The starting design is a 121-residue nanobody set against a BRCT domain-containing protein from Flavobacteriales.

Target sequence: MNSKIQGKHICFTGKMEKGDRDDMKEQAKNMGAVIQSSVSSKTDILVCGANVAHNSKNTKLKAAQKYNAQILDEDAYYKLIE

Starting nanobody: QVQLVESGGGLVQAGGSLRLSCAASGFTTSNPTTHWYRQAPGKEREWVAAINSGNGRTHYADSVKGRFTISRDNAKNTVYLQMNSLKPEDTAVYYCNVDEFPSISRLDEYWGQGTQVTVSA

Modelled complex:
């Protein structure tokens, strides 16, 4: 199945308010993404749950900025995969 | 206003090559992601390749790996799809698709009109 996230390395952080985090990870895997538990230089997308964007001390957010990964909240993520 | 203009399609014999272009204008943010899709008559639209302008990372569908190369010329704001070793199965309308991320909560999606690629046996 082809999708916009096929082959992309995705990391999730924070509390998800628009879905169960494990269900979101499984959906992403079924669409061809590679799920990462941490952000690295291979990470394409960081999906941020509630209040993560306001937390400058969040380690995954800092790493995503360092590695120039695409940072999305849940709204943008769901639009990307719809 | 964002505009996408595809070009480079045509008729080619099997084994030949074509280079498709997607010229983009009007983007107001950095780091758009460009995809190529294709659709053969009577078939579902199929993702082909992607390039992220921010980190330069590329991704390919298994059916085209090793034969197609996606690239970007930042000076011309143009994304290319170099198609080598073409097969009749590659015959389709090829579409450029761009995702722009004005903020972490917003995705703006754009589609081109498509360019026909026909590969004869």
């Amino acid at each position: 199945m082809n999708s916009k996230i096929q082959g992309k390395h995705i990391c999730f952080t924070g509390k998800m308010e628009k879905g169960d985090r494990d269900d979101m990870k499984e959906q992403a895997k079924n669409m061809g993404a590679v799920i990462q538990s941490s952000v690295s230089s291979k990470t394409d997308i960081l999906v941020c749950g509630a209040n993560v964007a306001h937390n400058s001390k969040n380690t995954k957010l800092k790493a995503a900025q360092k590695y120039n990964a695409q940072i999305l909240d849940e709204d943008a993520y769901y639009k990307l995969i719809e | 206003q964002v505009q996408l203009v595809e070009s480079g399609g045509g008729l080619v014999q099997a084994g030949g090559s074509l280079r498709l272009s997607c010229a983009a204008s009007g983007f107001t943010t950095s780091n758009p992601t460009t995809h190529w899709y294709r659709q053969a008559p009577g078939k579902e639209r199929e993702w082909v390749a992607a390039i992220n302008s921010g980190n330069g990372r590329t991704h390919y569908a298994d059916s085209v790996k090793g034969r197609f190369t996606i690239s970007r010329d930042n000076a011309k704001n143009t994304v290319y799809l170099q198609m080598n070793s073409l097969k009749p199965e590659d015959t389709a309308v090829y579409y450029c698709n761009v995702d722009e991320f004005p903020s972490i909560s917003r995705l703006d999606e754009y589609w081109g009109q498509g360019t026909q690629v026909t590969v004869s046996a």

Residues are numbered sequentially along each chain, without an antibody numbering scheme. The nanobody surrounds target Lys4 with His35 from CDR1 and Asn97, Asp99 and Glu109 from CDR3. Its CDR2 meets the target loops around Lys8 and Asp44, while its Phe101, Ile104 and Leu107 lie along the target's strand and helix from Gln70 to Leu80.

All structures and binding effects here come from computation, with nothing measured in a lab. Each round modifies the incumbent, the best design so far.

## Round 1: D99Q

Binder Asp99 rests against target Lys4 and forms a salt bridge with it. Replacing it with glutamine is predicted to be very harmful, so the starting design remains the incumbent. The variant has no reliable pose to inspect, but a neutral amide is probably a poor substitute for a negative charge beside that lysine.

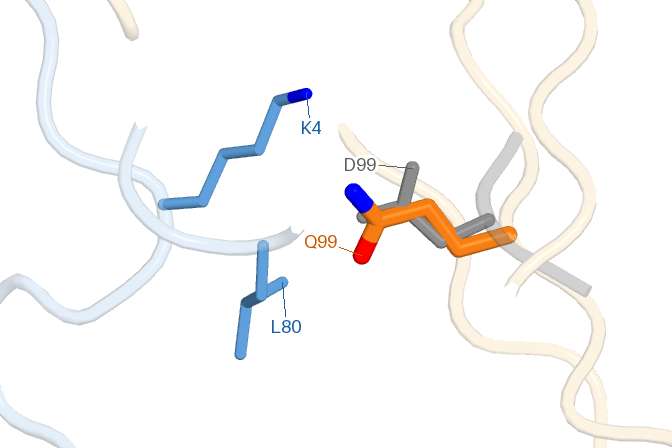
D99Q near target Lys4 and Leu80, with the old side chain in gray, the new one in orange and target residues in blue. These views use one predicted model apiece and draw its polar contacts as dashes; some don't hold up in repeat predictions, and the text doesn't count them.

## Round 2: H59Q and F101I

Binder His59 hydrogen-bonds to the backbone of target Gly7 and touches Lys8, while binder Phe101 covers target Gln70 and Leu72. The predicted effect of replacing both is strongly negative, and no dependable binding geometry emerges. Each replacement removes a flat ring from the interface, and either loss could be responsible.

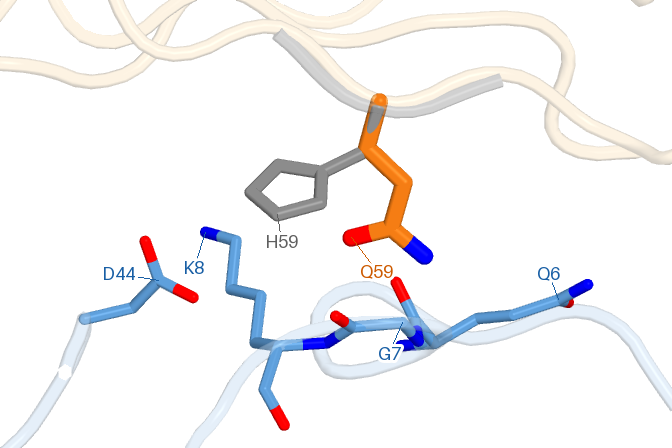
H59Q, overlaid on the incumbent's pose, beside target Gly7, Lys8 and Asp44.

## Round 3: G54N, F101H and R106Y

Phe101 changes again, along with binder Gly54 and Arg106, which only graze target Asn68 and Ala76, respectively. The combination is computed to be highly unfavorable, leaving the nanobody's placement uncertain. Phe101 has the most contact to lose, though this round cannot single it out.

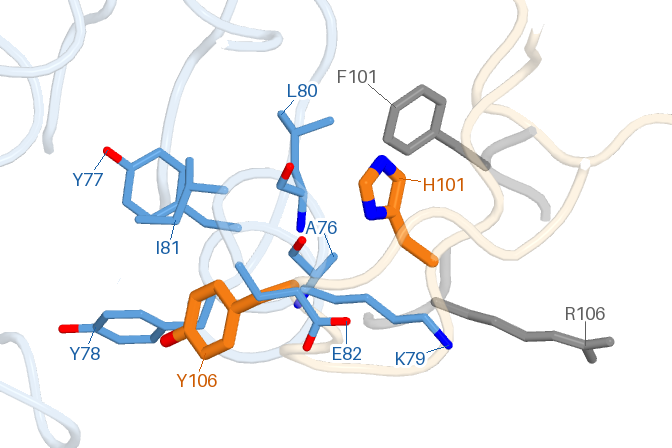
F101H and R106Y, overlaid on the incumbent's pose, with the target stretch from Ala76 to Glu82.

## Round 4: R57D

Binder Arg57 reaches into a target loop, hydrogen-bonding to the Ser41 backbone, leaning on Lys42 and forming a salt bridge with Asp44. Aspartate here is predicted to be very harmful. Its contacts cannot be assigned, but a short acidic side chain would likely fall short of Ser41 and repel Asp44.

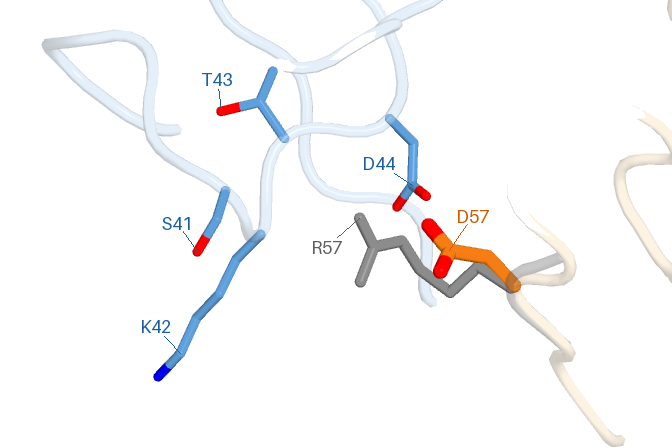
R57D, overlaid on the incumbent's pose, beside target Ser41, Lys42 and Asp44.

## Round 5: F101H

This time the binder's phenyl ring over target Gln70 and Leu72 is the only thing replaced. The predicted effect is negative, though less severe than in round 3, suggesting that the other replacements there added to the damage. The pose is again uncertain. Histidine is aromatic too, but its smaller, more polar ring probably suits the hydrophobic Leu72 less well.

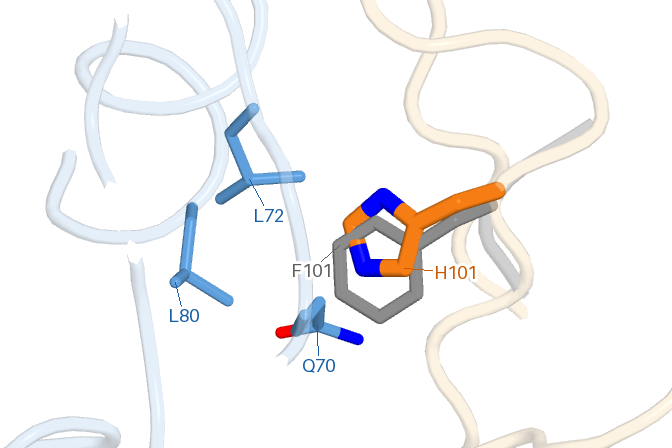
F101H with target Gln70, Leu72 and Leu80.

## Round 6: H35W and R57Y

Binder His35 sits against target Lys4, and binder Arg57 engages target Ser41, Lys42 and Asp44. Putting large aromatics at both positions is computed to be unfavorable, with no trustworthy pose. Tryptophan may crowd the lysine, and tyrosine gives up a positive charge, but their effects cannot be separated.

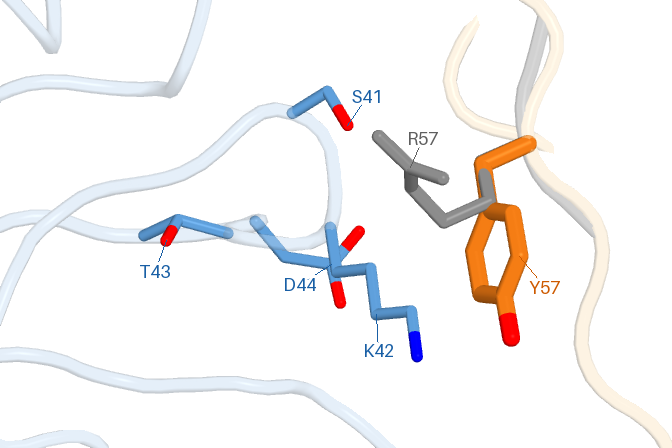
R57Y, overlaid on the incumbent's pose, at the target loop from Ser41 to Asp44.

## Round 7: D99Y

Binder Asp99, the salt-bridge partner of target Lys4, now becomes tyrosine. The predicted effect is strongly negative, and the complex takes no clear shape. Two very different neutral side chains have now fared alike, which points to a need for aspartate's charge, its compact size or both.

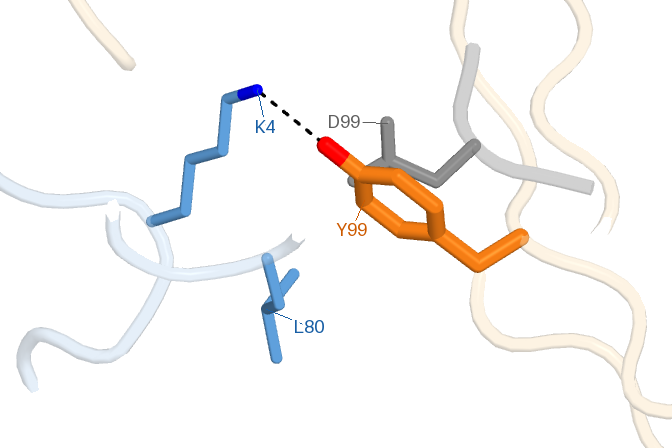
D99Y beside target Lys4 and Leu80.

## Round 8: F101R and S105L

Binder Phe101 lies over target Gln70 and Leu72, whereas binder Ser105 merely brushes target Asp73, Asp75 and Ala76. Together, these replacements are predicted to be very harmful. The new contacts are unresolved. A charged arginine seems ill suited to covering Leu72, although the leucine at binder position 105 may contribute too.

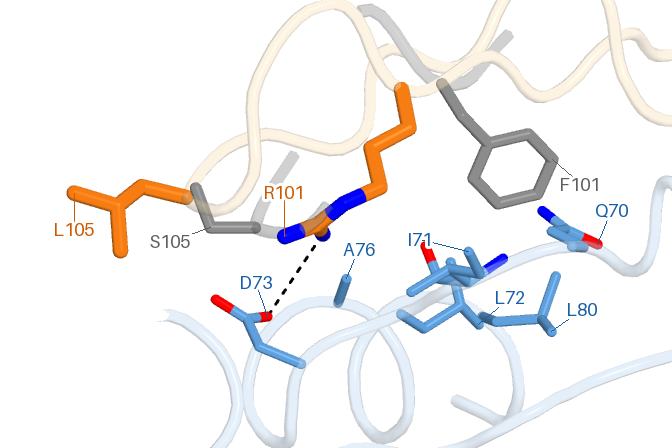
F101R and S105L with target Gln70, Leu72, Asp73 and Ala76.

## Round 9: I104F, S105T and L107D

Binder Ile104 nestles against target Ile71, Leu72 and Asp73, sharing a backbone hydrogen bond with Asp73. Beyond the lightly engaged Ser105, binder Leu107 contacts target Lys79 and Leu80. Changing all three is computed to be highly unfavorable, and no convincing pose results. Plausible causes include the bulk of phenylalanine beside the strand and the cost of putting a charge against Leu80.

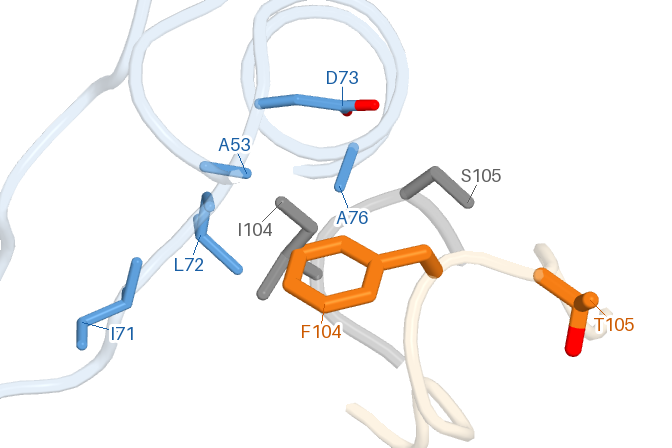
I104F and S105T, overlaid on the incumbent's pose, near target Ile71, Leu72, Asp73 and Ala76.

## Round 10: G54K, D99L and E109D

Binder Asp99 and Glu109 both form salt bridges with target Lys4, and binder Gly54 skims target Asn68. This set has a large negative predicted effect. There is no firm structure to explain it, but removing one acid and shortening the other would likely leave the lysine's charge poorly compensated.

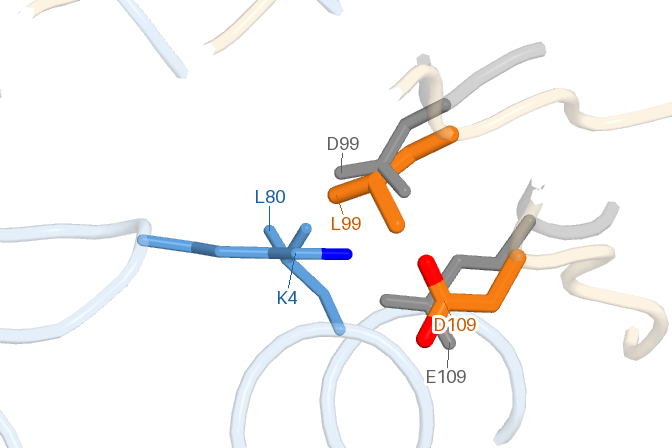
D99L and E109D, overlaid on the incumbent's pose, with target Lys4 and Leu80.

## Round 11: N55R, I104K and E109Q

On the binder, Asn55 lightly touches target Asp44 and Asn68, Ile104 lies along target Ile71 to Asp73, and Glu109 pairs with target Lys4. The replacements are predicted to be very harmful, so the starting design is still the incumbent. No pose stands out. All three make the binder more positive, which may be costly near the target's lysines and hydrophobic strand.

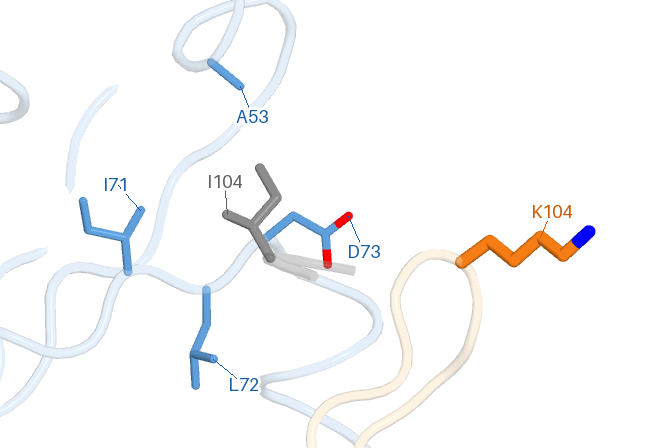
I104K, overlaid on the incumbent's pose, near target Ala53, Ile71, Leu72 and Asp73.

## Round 12: L107I

Binder Leu107 presses against Lys79 and Leu80 on the target helix, and its backbone hydrogen-bonds to Lys79. Switching to its isomer is predicted to be helpful, and L107I enters the incumbent.

Ile107 keeps the Leu80 contact and picks up target Ala76, while letting go of Lys79, hydrogen bond included. Isoleucine branches closer to the backbone, which may fit the same hydrophobic bulk more snugly against this face of the helix.

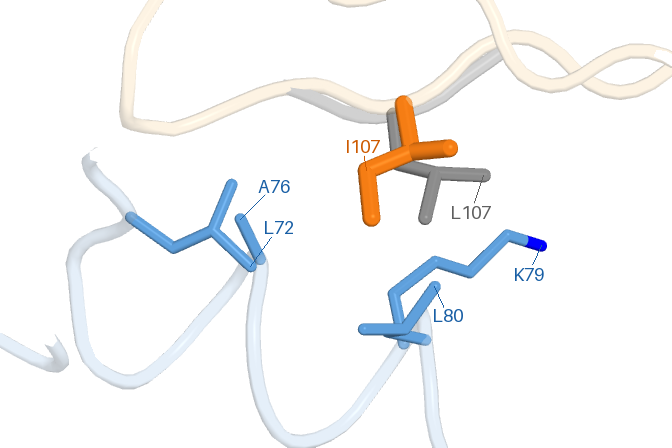
L107I among target Leu72, Ala76, Lys79 and Leu80.

## Round 13: N55D, F101I and I104L

In the new incumbent, binder Asn55 hydrogen-bonds to the backbone of target Asn68, while binder Phe101 and Ile104 cover target Gln70 to Asp73. These replacements are computed to be highly unfavorable and are dropped. With the pose in doubt, the cause stays open. Aspartate cannot donate a side-chain hydrogen bond as asparagine can, and the two hydrophobic substitutes may be poorly shaped for the strand.

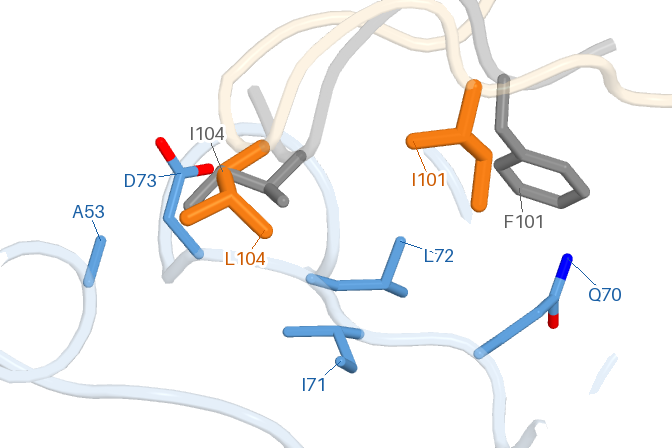
I104L and F101I with target Ala53 and Gln70 through Asp73.

## Round 14: T33L and N52F

Binder Thr33 makes only glancing contact with target Lys8, and binder Asn52 has no consistent partner on the target. The predicted effect is strongly positive, and both replacements join L107I in the incumbent.

Phe52 settles against target Lys8, Asp44 and Ile45, whereas Leu33 makes no lasting contact. Nearby, binder His35 gains a hydrogen bond to Lys8, and binder His59 now touches Asp44. The new ring probably fills unused space against Ile45 and the hydrocarbon stem of Lys8. Neither replacement is tested alone, however, so Leu33 may also help indirectly.

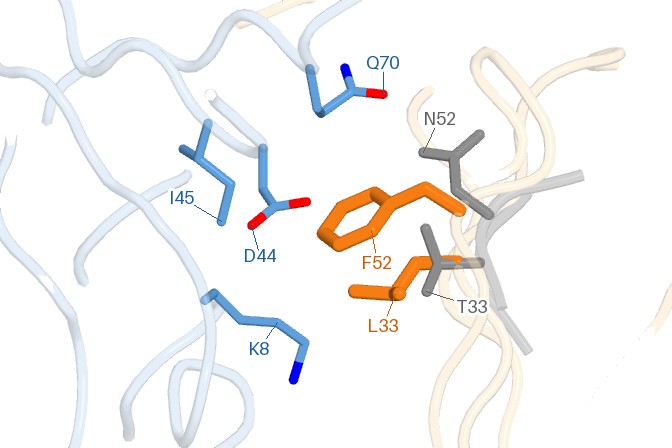
N52F and T33L with target Lys8, Asp44, Ile45 and Gln70.

## Round 15: A50L, R57K and I104M

Binder Ala50 just reaches target Lys8. Binder Arg57 now hydrogen-bonds to the backbone of target Lys42 and still pairs with Asp44, while binder Ile104 remains on the target strand. Replacing the three is predicted to be very harmful, and the incumbent stands. The variant cannot be placed reliably. Leucine might crowd the area around Lys8, or flexible methionine might fit the strand less well than isoleucine.

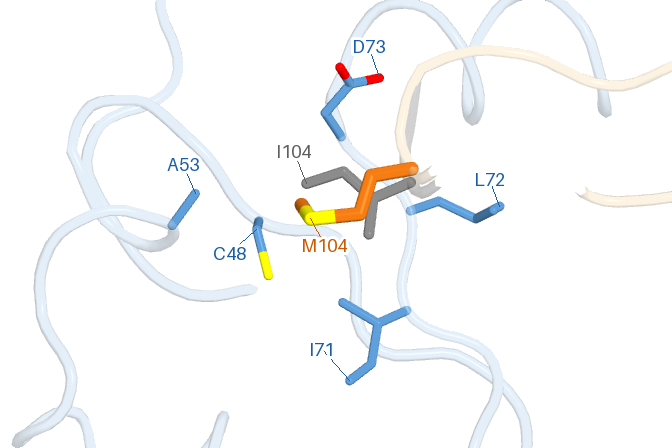
I104M near target Cys48, Ala53, Ile71, Leu72 and Asp73.

## Round 16: R57K, F101Y and S105G

Binder Arg57 holds target Lys42 and Asp44, binder Phe101 covers target Gln70 and Leu72, and binder Ser105 hovers at the start of the target helix. The combination is computed to be highly unfavorable and is set aside, without a credible pose. Tyrosine's hydroxyl may be hard to accommodate, and glycine could loosen CDR3. The lysine's share is unknown.

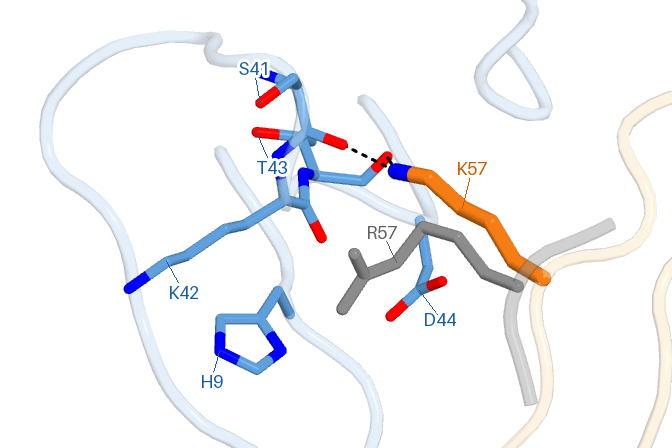
R57K with target His9, Ser41, Lys42 and Asp44.

## Round 17: P32L, R57K and P102L

The same arginine at target Lys42 and Asp44 is replaced alongside binder Pro32 and Pro102, neither of which steadily touches the target. The predicted effect is positive, and all three replacements are carried forward.

Lys57 stays against target Lys42 and hydrogen-bonds to the Ser41 backbone, without the Asp44 salt bridge. Neither leucine finds a regular partner. Elsewhere, binder Asp99 gains contact with target Leu80 and binder Ile107 with target Leu72, while binder Ile104 loses its packing against target Asp73. Removing the prolines may let the loops adjust, but the contacts do not clearly explain the gain. Lysine is evidently tolerated here, which casts suspicion on its companions in rounds 15 and 16.

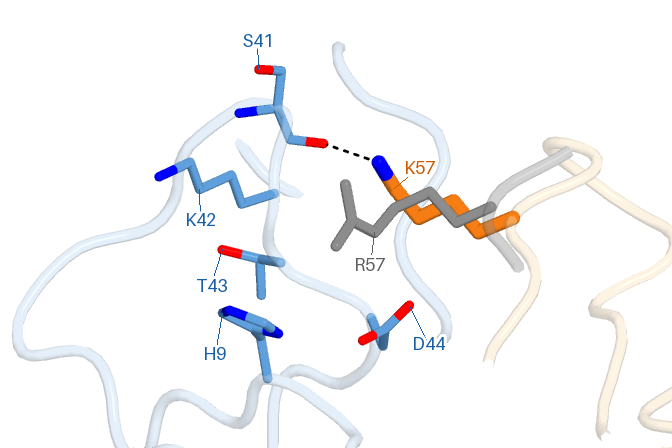
R57K beside target His9 and the loop from Ser41 to Asp44.

## The resulting design

The best design overall carries P32L, T33L, N52F, R57K, P102L and L107I. Together they are computed to be highly favorable relative to the start, and the interface is modelled with confidence.

Final nanobody: QVQLVESGGGLVQAGGSLRLSCAASGFTTSNLLTHWYRQAPGKEREWVAAIFSGNGKTHYADSVKGRFTISRDNAKNTVYLQMNSLKPEDTAVYYCNVDEFLSISRIDEYWGQGTQVTVSA

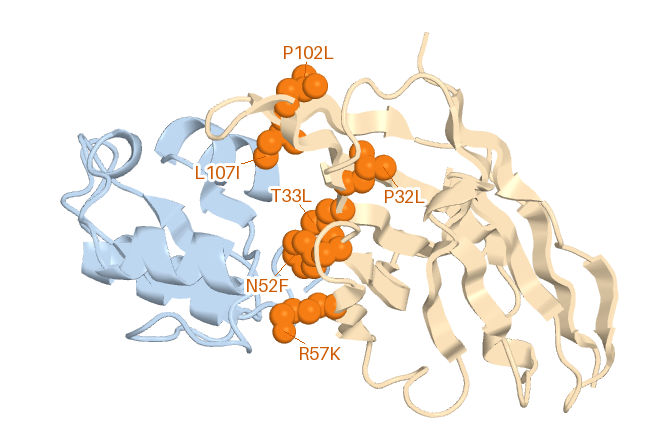
The whole final complex, with the target in pale blue, the binder in pale orange and side chains that differ from the start as orange spheres.

## What this target wants

Around target Lys4, the predictions favor a polar, acidic pocket made of binder Asp99 and Glu109, supported by His35 and Asn97. The evidence is firmest for Asp99, since Glu109 changes only in combinations.

Along the target's strand and helix, they favor hydrophobic side chains of particular shapes: phenylalanine at binder position 101 and isoleucine at 104 and 107, with the backbone of 104 bonded to target Asp73. Near target Lys8 and Asp44, they favor binder Phe52, introduced together with Leu33, alongside a hydrogen-bonding His59 and a long, positive side chain at 57.

The changes to avoid in the binder, according to these predictions, are neutralizing Asp99, putting an acid at 57 and making 101 more polar. Ile104 also deserves caution, since every combination that replaces it is computed to be highly unfavorable. The predicted gains come with conservative replacements at existing contacts and bolder ones at positions that scarcely reach the target.